# Mutating the binding loops of a nanobody against a glutaredoxin family protein

The target was a glutaredoxin family protein from Bacillaceae.

Target sequence: MKQQLTLYSKQNCHLCEVAKEELEKVKKQIGCSYEEIDIYENDELLELYGLMIPVVQYNGEIIQYGQITHHAITSFLNNGT

Starting nanobody, numbered sequentially: QVQLVESGGGVVQTGDSLMLSCTVSGHVDSRNPRGWFRQTPRKQREFVAAINYNGYVEIYGNSVKGRFTVSRDNAKNMVYLRMNSLKPEDTAVYFCAVHSRRDGGWFYEKYYKYWGQGTQVTVSS

Predicted starting complex, target first:
Amino acid sequence: MKQQLTLYSKQNCHLCEVAKEELEKVKKQIGCSYEEIDIYENDELLELYGLMIPVVQYNGEIIQYGQITHHAITSFLNNGT
Amino acid sequence: QVQLVESGGGVVQTGDSLMLSCTVSGHVDSRNPRGWFRQTPRKQREFVAAINYNGYVEIYGNSVKGRFTVSRDNAKNMVYLRMNSLKPEDTAVYFCAVHSRRDGGWFYEKYYKYWGQGTQVTVSS
Repeated sequence: MKQQLTLYSKQNCHLCEVAKEELEKVKKQIGCSYEEIDIYENDELLELYGLMIPVVQYNGEIIQYGQITHHAITSFLNNGT
Repeated sequence: QVQLVESGGGVVQTGDSLMLSCTVSGHVDSRNPRGWFRQTPRKQREFVAAINYNGYVEIYGNSVKGRFTVSRDNAKNMVYLRMNSLKPEDTAVYFCAVHSRRDGGWFYEKYYKYWGQGTQVTVSS
């Protein structure tokens, strides 16, 4: 069963825009899509992830945070699935 | 009952390296992250480092980034902190801890459920 990535992000965030570009590469390379969640829509998410954004999560666990690269995401998915 | 026991502390000089170990015993979900915090007199505990269950994600406090490395051995249920280029400012009691969640809130001690008793690290100038 195929699962998708989650990107925790916010508005006006340069690193979050870079993260989306990198996740589009992951989608093109291995077909794994992602869902974006704005942490400012939920106070709990802001507390949990606000100091770390952008955060890329798979199956409930962080893969990468801050500086997101498609190489690291693809490597994790090929080794941990 | 869950028990955490730190070891490897001691007195060293500025520039030295030291490795701390923490043995985790009892019924603890192996998928929960492990963390290291430290405390000096008159200060709150400071986040040092954390590591997720498979070691793929390592998180460091700004004051130790680039000098400290966290790792874990799940088969032995141990977690480690290698401290390089030690400074007098690193003098503290170091605590290992088990996170209460699978993810999120890594920097905050309120999200860590089980704690060790601590091991003293003293760095002389």

All structures and binding effects described here were computed rather than measured, and may be mistaken.

## The CDR2 and CDR3 loops

The first mutant carried V57E in CDR2 and Y111R in CDR3. The starting nanobody, the initial incumbent, could not be placed reliably on the target, so its contacts were unknown. Given these mutations, it was predicted to bind worse, and its placement remained uncertain.

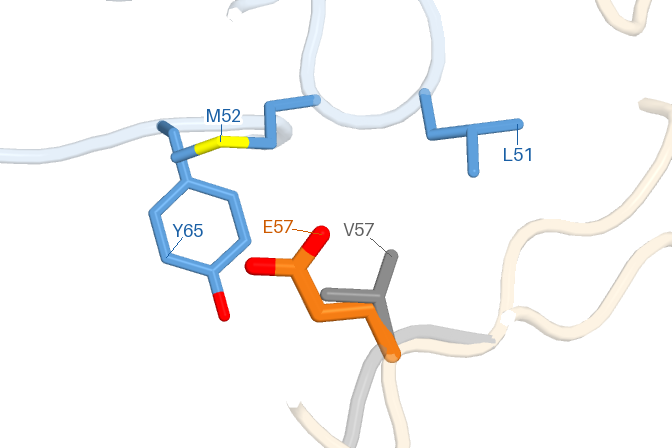
V57E near target L51, M52 and Y65, with the old binder laid onto the new pose, the old side chain gray, the new one orange and target residues blue. Here and below, any dashes link polar atoms that lie close in one sampled model; some don't hold up in repeat predictions, and the text doesn't count them.

D103E and G105R lengthened an acidic side chain in CDR3 and put a basic one nearby. The modelled hold was weaker, with no dependable structure to explain why.

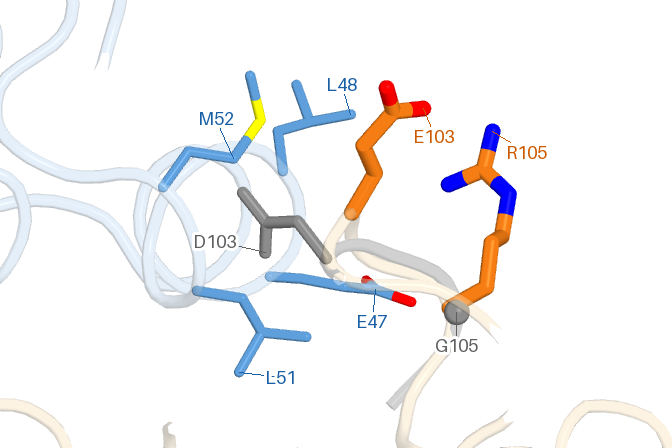
D103E and G105R near target E47, L48, L51 and M52, with the binders superposed.

N54M and Y111H replaced a CDR2 amide with a hydrophobic chain and a CDR3 ring with a smaller one. The predicted grip was looser than before, and the contacts stayed undefined.

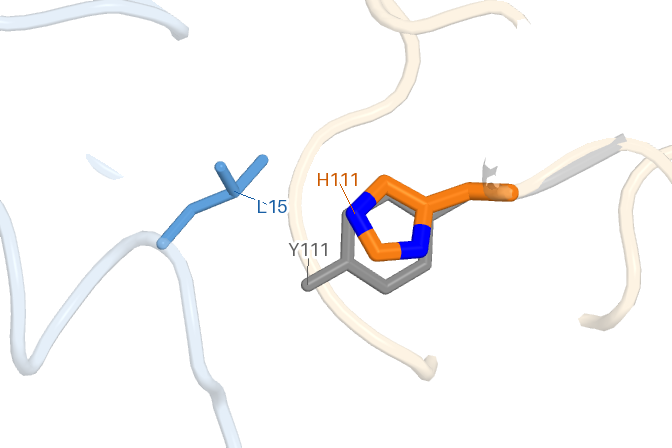
Y111H near target L15, with the binders superposed.

I59A trimmed a CDR2 side chain while D103L removed a CDR3 charge. Relative to the incumbent, the pair weakened the computed association, again without a trustworthy pose.

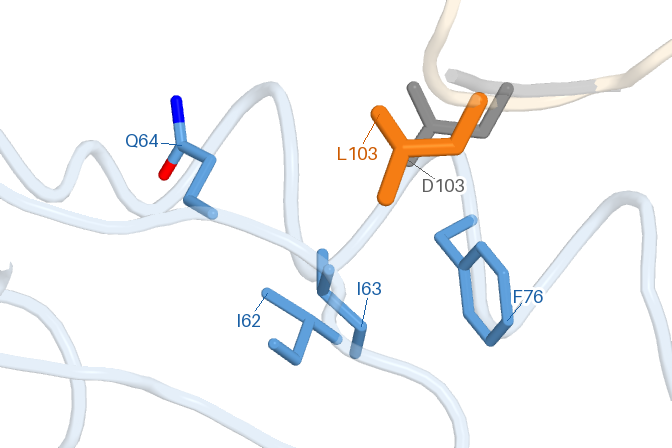
D103L near target I62, I63, Q64 and F76, with the binders superposed.

Y56V took a ring from CDR2, and G104M added bulk to CDR3. The predicted outcome was a loss of engagement, for which the uncertain model offered no reason.

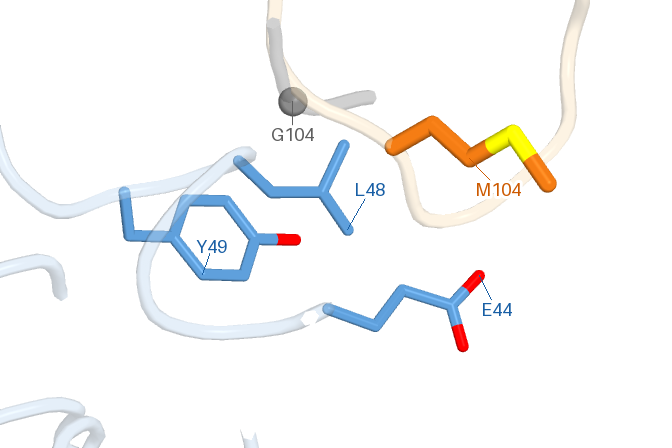
G104M near target E44, L48 and Y49.

G104F and F107L in effect moved a phenyl ring along CDR3. Predicted binding weakened, and the nanobody's position was still unresolved.

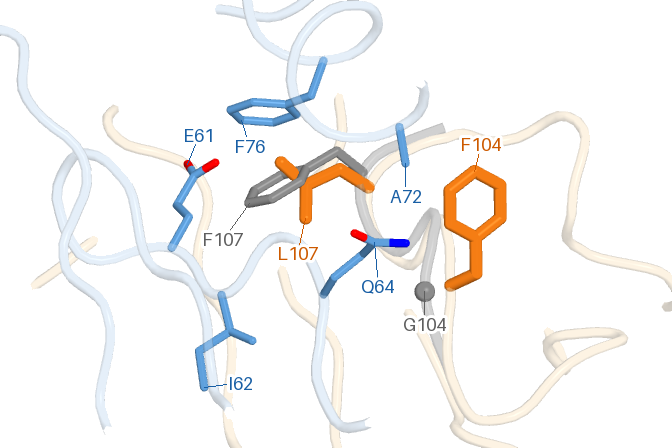
G104F and F107L near target E61, I62, Q64 and F76, with the binders superposed.

Y53S and W106F shrank one aromatic residue in each loop. So altered, the nanobody was expected to bind far better, and it became the incumbent. It now had a credible pose, in which binder S53 hydrogen-bonded to target E61 and binder F106 lay against target M52 and I62. Smaller side chains may have let the loops settle, although neither mutation was tested alone.

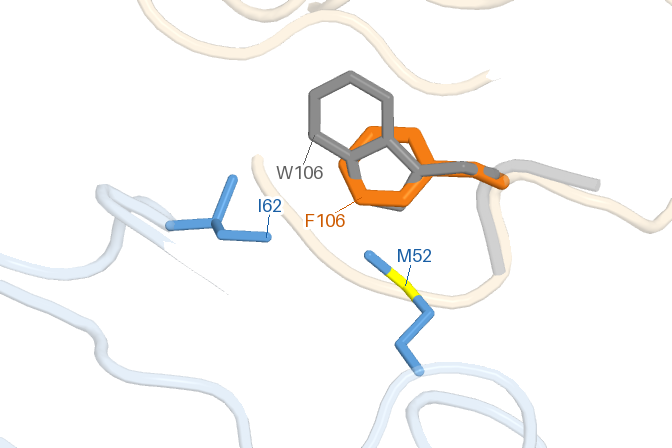
W106F beside target M52 and I62.

## CDR2 and the target strand

G55S and H99G altered two binder residues that made no lasting contact with the target. The computed hold was weaker. Neither replacement engaged the target steadily, but binder N54 gained a hydrogen bond to target E61, binder Y56 left target I63, and binder D103 lost its packing on target Y49 and its bond to target Q57. These indirect effects suggested a change in loop shape.

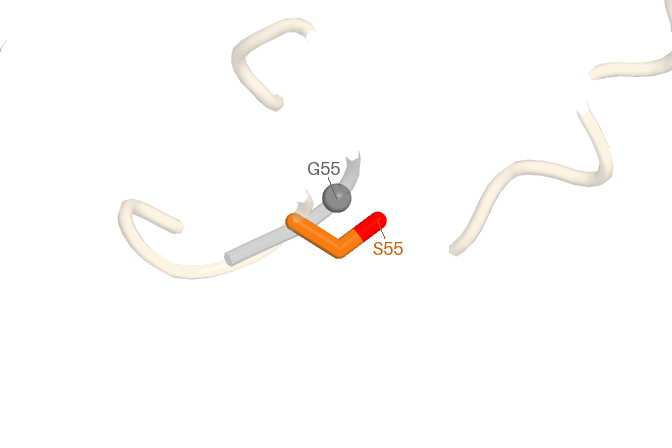
G55S, with no target residue close enough to be drawn.

N52Q and N54H replaced two asparagines, the first hydrogen-bonded to the backbone of target I62 and the second just grazing target F76. The predicted grip was tighter, and both mutations were kept. Binder H54 now bonded to that backbone and rested on target F76, while binder Q52 packed against target E61 and I62. Binder R102 also gained a bond to the backbone of target N59, although binder Y56 left target I63. The pair probably helped by adding packing while preserving a bond to the strand.

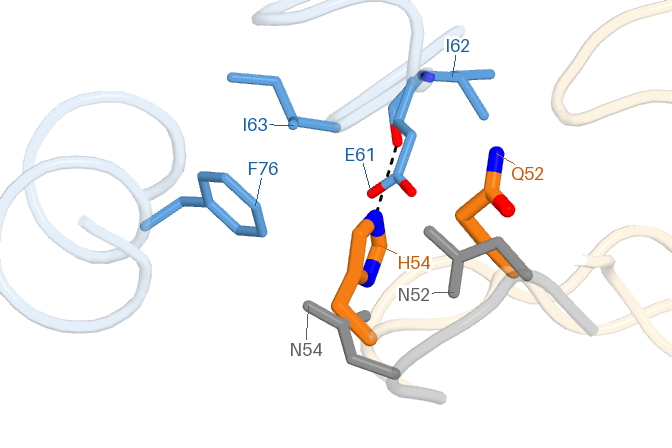
N52Q and N54H beside target E61, I62, I63 and F76.

## Contacts across the target helix, loop and strand

I59F and Y111S changed an isoleucine lying against target M52 and Y65, and a tyrosine that packed on target E47 and L48 and hydrogen-bonded to the former. Together they greatly weakened the modelled association. No reliable pose remained, so crowding at one site and lost aromatic packing at the other were only possibilities.

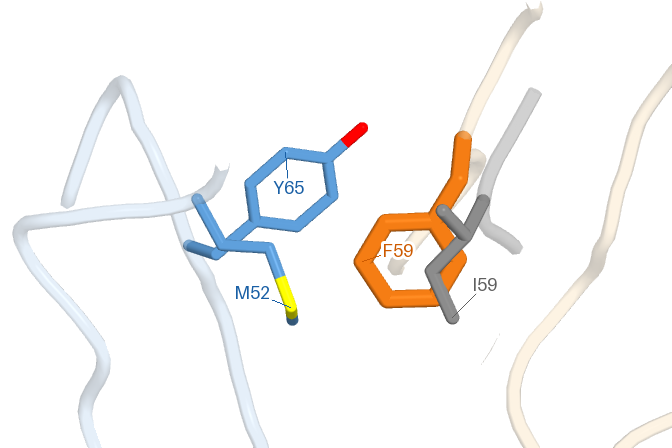
I59F near target M52 and Y65.

H54Y and F107L replaced the histidine contacting target I62 and F76, and a phenylalanine covering target L51 and M52. The predicted result was a large loss of engagement. Binder Y54 lay against target E61 and F76 without the backbone bond, binder L107 reached only target L51, and binder Q52 left target E61. Tyrosine may have lacked histidine's bonding geometry, and leucine the breadth of a ring.

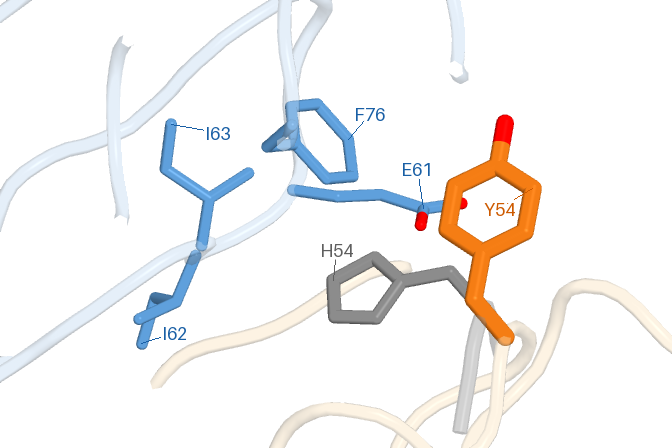
H54Y beside target E61, I62, I63 and F76.

R101V and D103Q removed two CDR3 charges. The arginine had formed a salt bridge with target E44 and leaned on target L48, while the aspartate had hydrogen-bonded to target Y49, Q57 and the I62 backbone. With these mutations, computed binding weakened. Binder V101 made no stable contact, and binder Q103 merely packed against target G60 and I62, so lost polar interactions were a plausible cause.

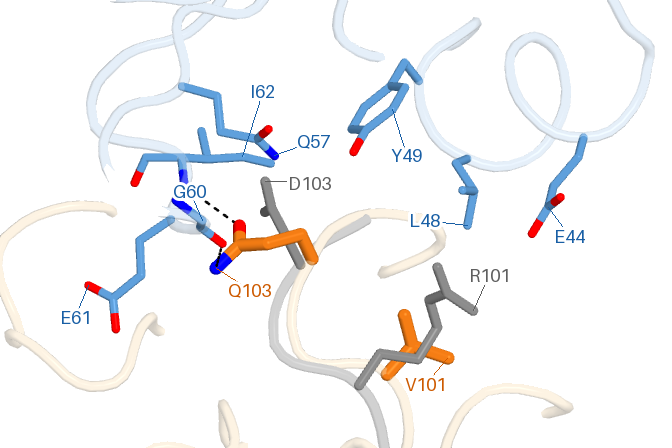
R101V and D103Q near target E44, L48, Y49, Q57 and I62.

G104L and G105Q gave side chains to two glycines, the first brushing target L48 and Y49 and the second sharing a backbone-to-backbone hydrogen bond with target L48. The mutant was expected to bind far worse. It could not be positioned with confidence, perhaps because so close an approach left no room for side chains.

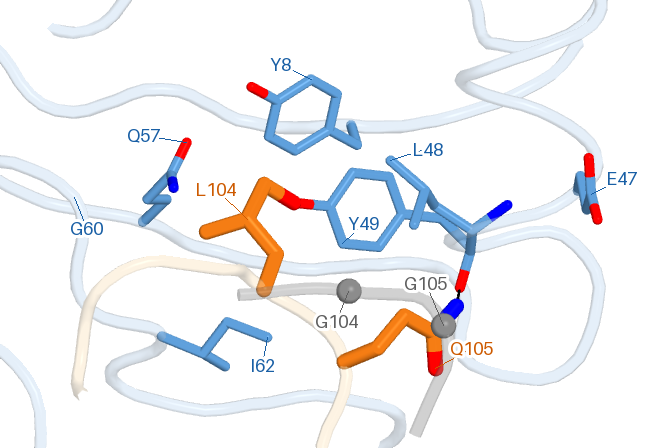
G104L and G105Q near target E47, L48, Y49 and Q57.

V57F and E58L altered a valine nestled against target I62, I63 and Y65, and a glutamate whose backbone bonded to target Y65. The modelled hold was much weaker. Binder F57 touched target M52 in place of I63, binder L58 made no steady contact, and binder Q52 lost its packing on target I62. The added bulk may have pushed CDR2 out of alignment with the strand.

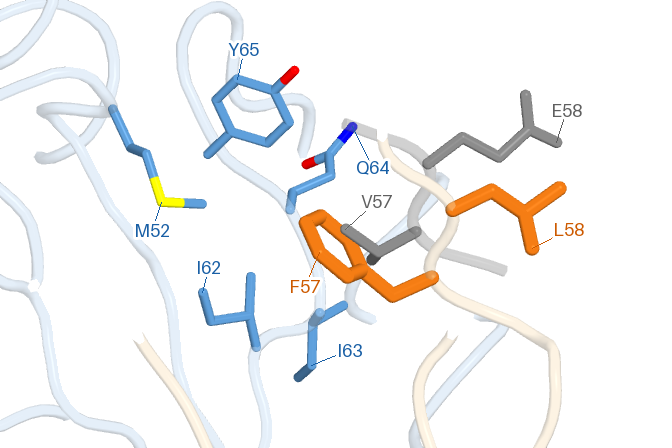
V57F and E58L near target M52, I62, I63 and Y65.

E58A and D103S shortened that same glutamate and the aspartate bonded to target Y49, Q57 and I62. The predicted grip was tighter, and this mutant became the incumbent. Binder A58 kept the backbone bond to target Y65. Binder S103 retained the bonds to target Y49 and Q57 and reached the backbone of target G60, while binder Q52 gained a bond to that of target I62. Serine apparently supplied the polar contacts in less space, and shedding two negative charges may have suited an acidic surface, but the two contributions could not be separated.

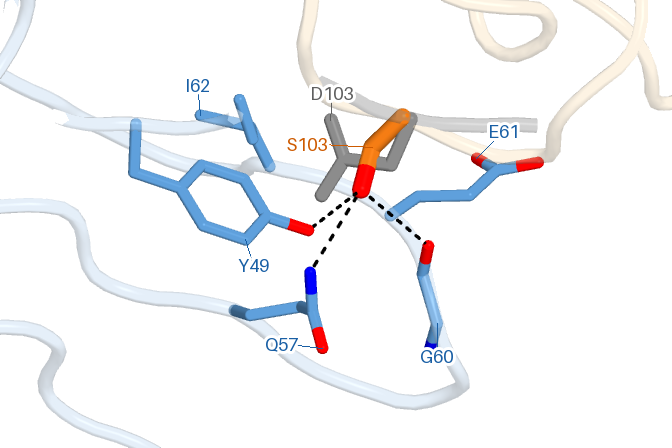
D103S beside target Y49, Q57, G60, E61 and I62.

## Around target E61 and L48

S53M and R102K changed two partners of target E61: a hydrogen-bonding serine, and a salt-bridging arginine that also bonded to the backbone of target N59. The computed outcome was a large loss of engagement. Binder M53 had no persistent contact, binder K102 only skimmed target G60, and binder H54 lost its contacts with target I62 and F76. Methionine lacks a hydroxyl and lysine has fewer hydrogen-bond donors than arginine, which may have loosened the network.

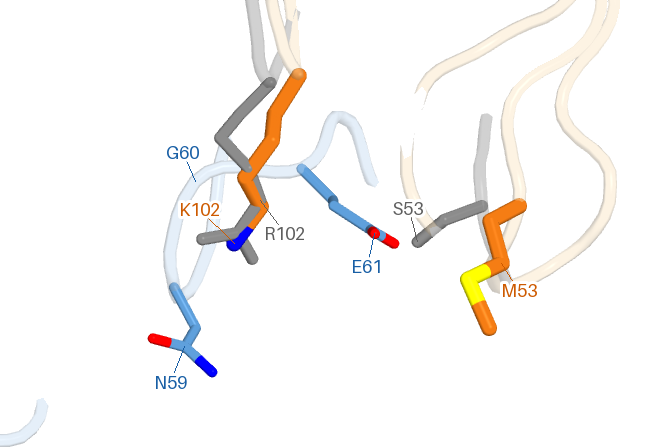
S53M and R102K near target N59, G60 and E61.

I59W and G105V enlarged the isoleucine on target M52 and Y65 and the glycine bonded to target L48. Predicted binding weakened sharply. No dependable pose emerged, and either side chain could have been too large.

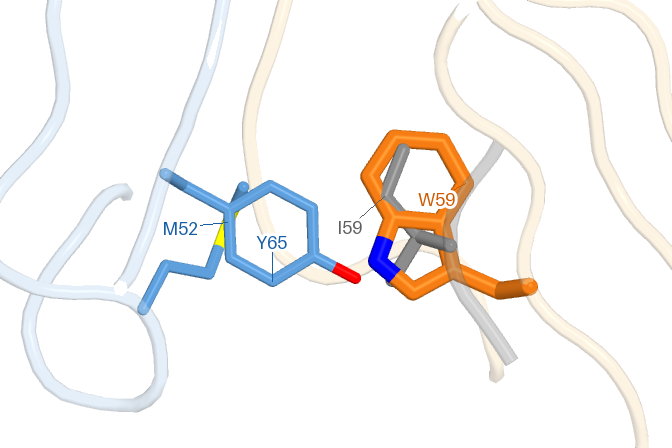
I59W near target M52 and Y65.

S103V and G105N replaced the serine bonded to target Y49, Q57 and G60, along with the same glycine. This nanobody was expected to bind far worse. Its placement was uncertain, though the missing hydroxyl or crowding near target L48 could have been responsible.

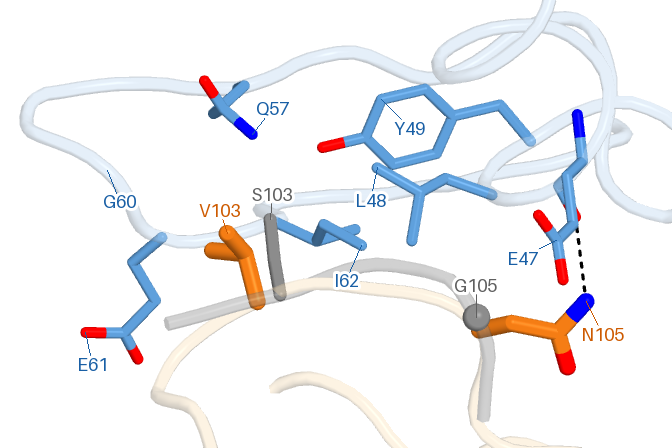
S103V and G105N near target L48, Y49, Q57 and G60.

## The interface as a whole

The best design carried N52Q, Y53S, N54H, E58A, D103S and W106F. It was predicted to bind far better than the starting nanobody, with moderate confidence in its interface.

Final sequence: QVQLVESGGGVVQTGDSLMLSCTVSGHVDSRNPRGWFRQTPRKQREFVAAIQSHGYVAIYGNSVKGRFTVSRDNAKNMVYLRMNSLKPEDTAVYFCAVHSRRSGGFFYEKYYKYWGQGTQVTVSS

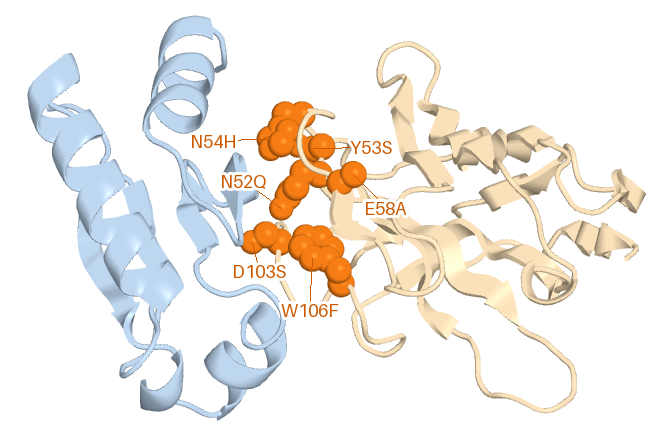
The final complex, with the target pale blue, the binder pale orange and side chains differing from the start as orange spheres.

The predictions favored a CDR2 fitted along the target strand from E61 to Y65. This meant a small hydroxyl at binder position 53, glutamine and histidine at 52 and 54 to bond with the target I62 backbone, and medium aliphatic side chains at 57 and 59. Position 58 worked through its backbone, so alanine sufficed.

In CDR3, they favored arginines at 101 and 102 opposite target E44 and E61, a small polar residue at 103 for target Y49 and Q57, and phenylalanines at 106 and 107 around target M52. Binder Y108, K110 and Y111 gathered at target E47, the lysine forming a salt bridge.

The models disfavored replacing the binder's glycines at 104 and 105, placing large rings at 57 or 59, adding bulk at 53 or 103, and giving up F107 or Y111. Because every mutant carried two mutations, these preferences for single positions remained inferences.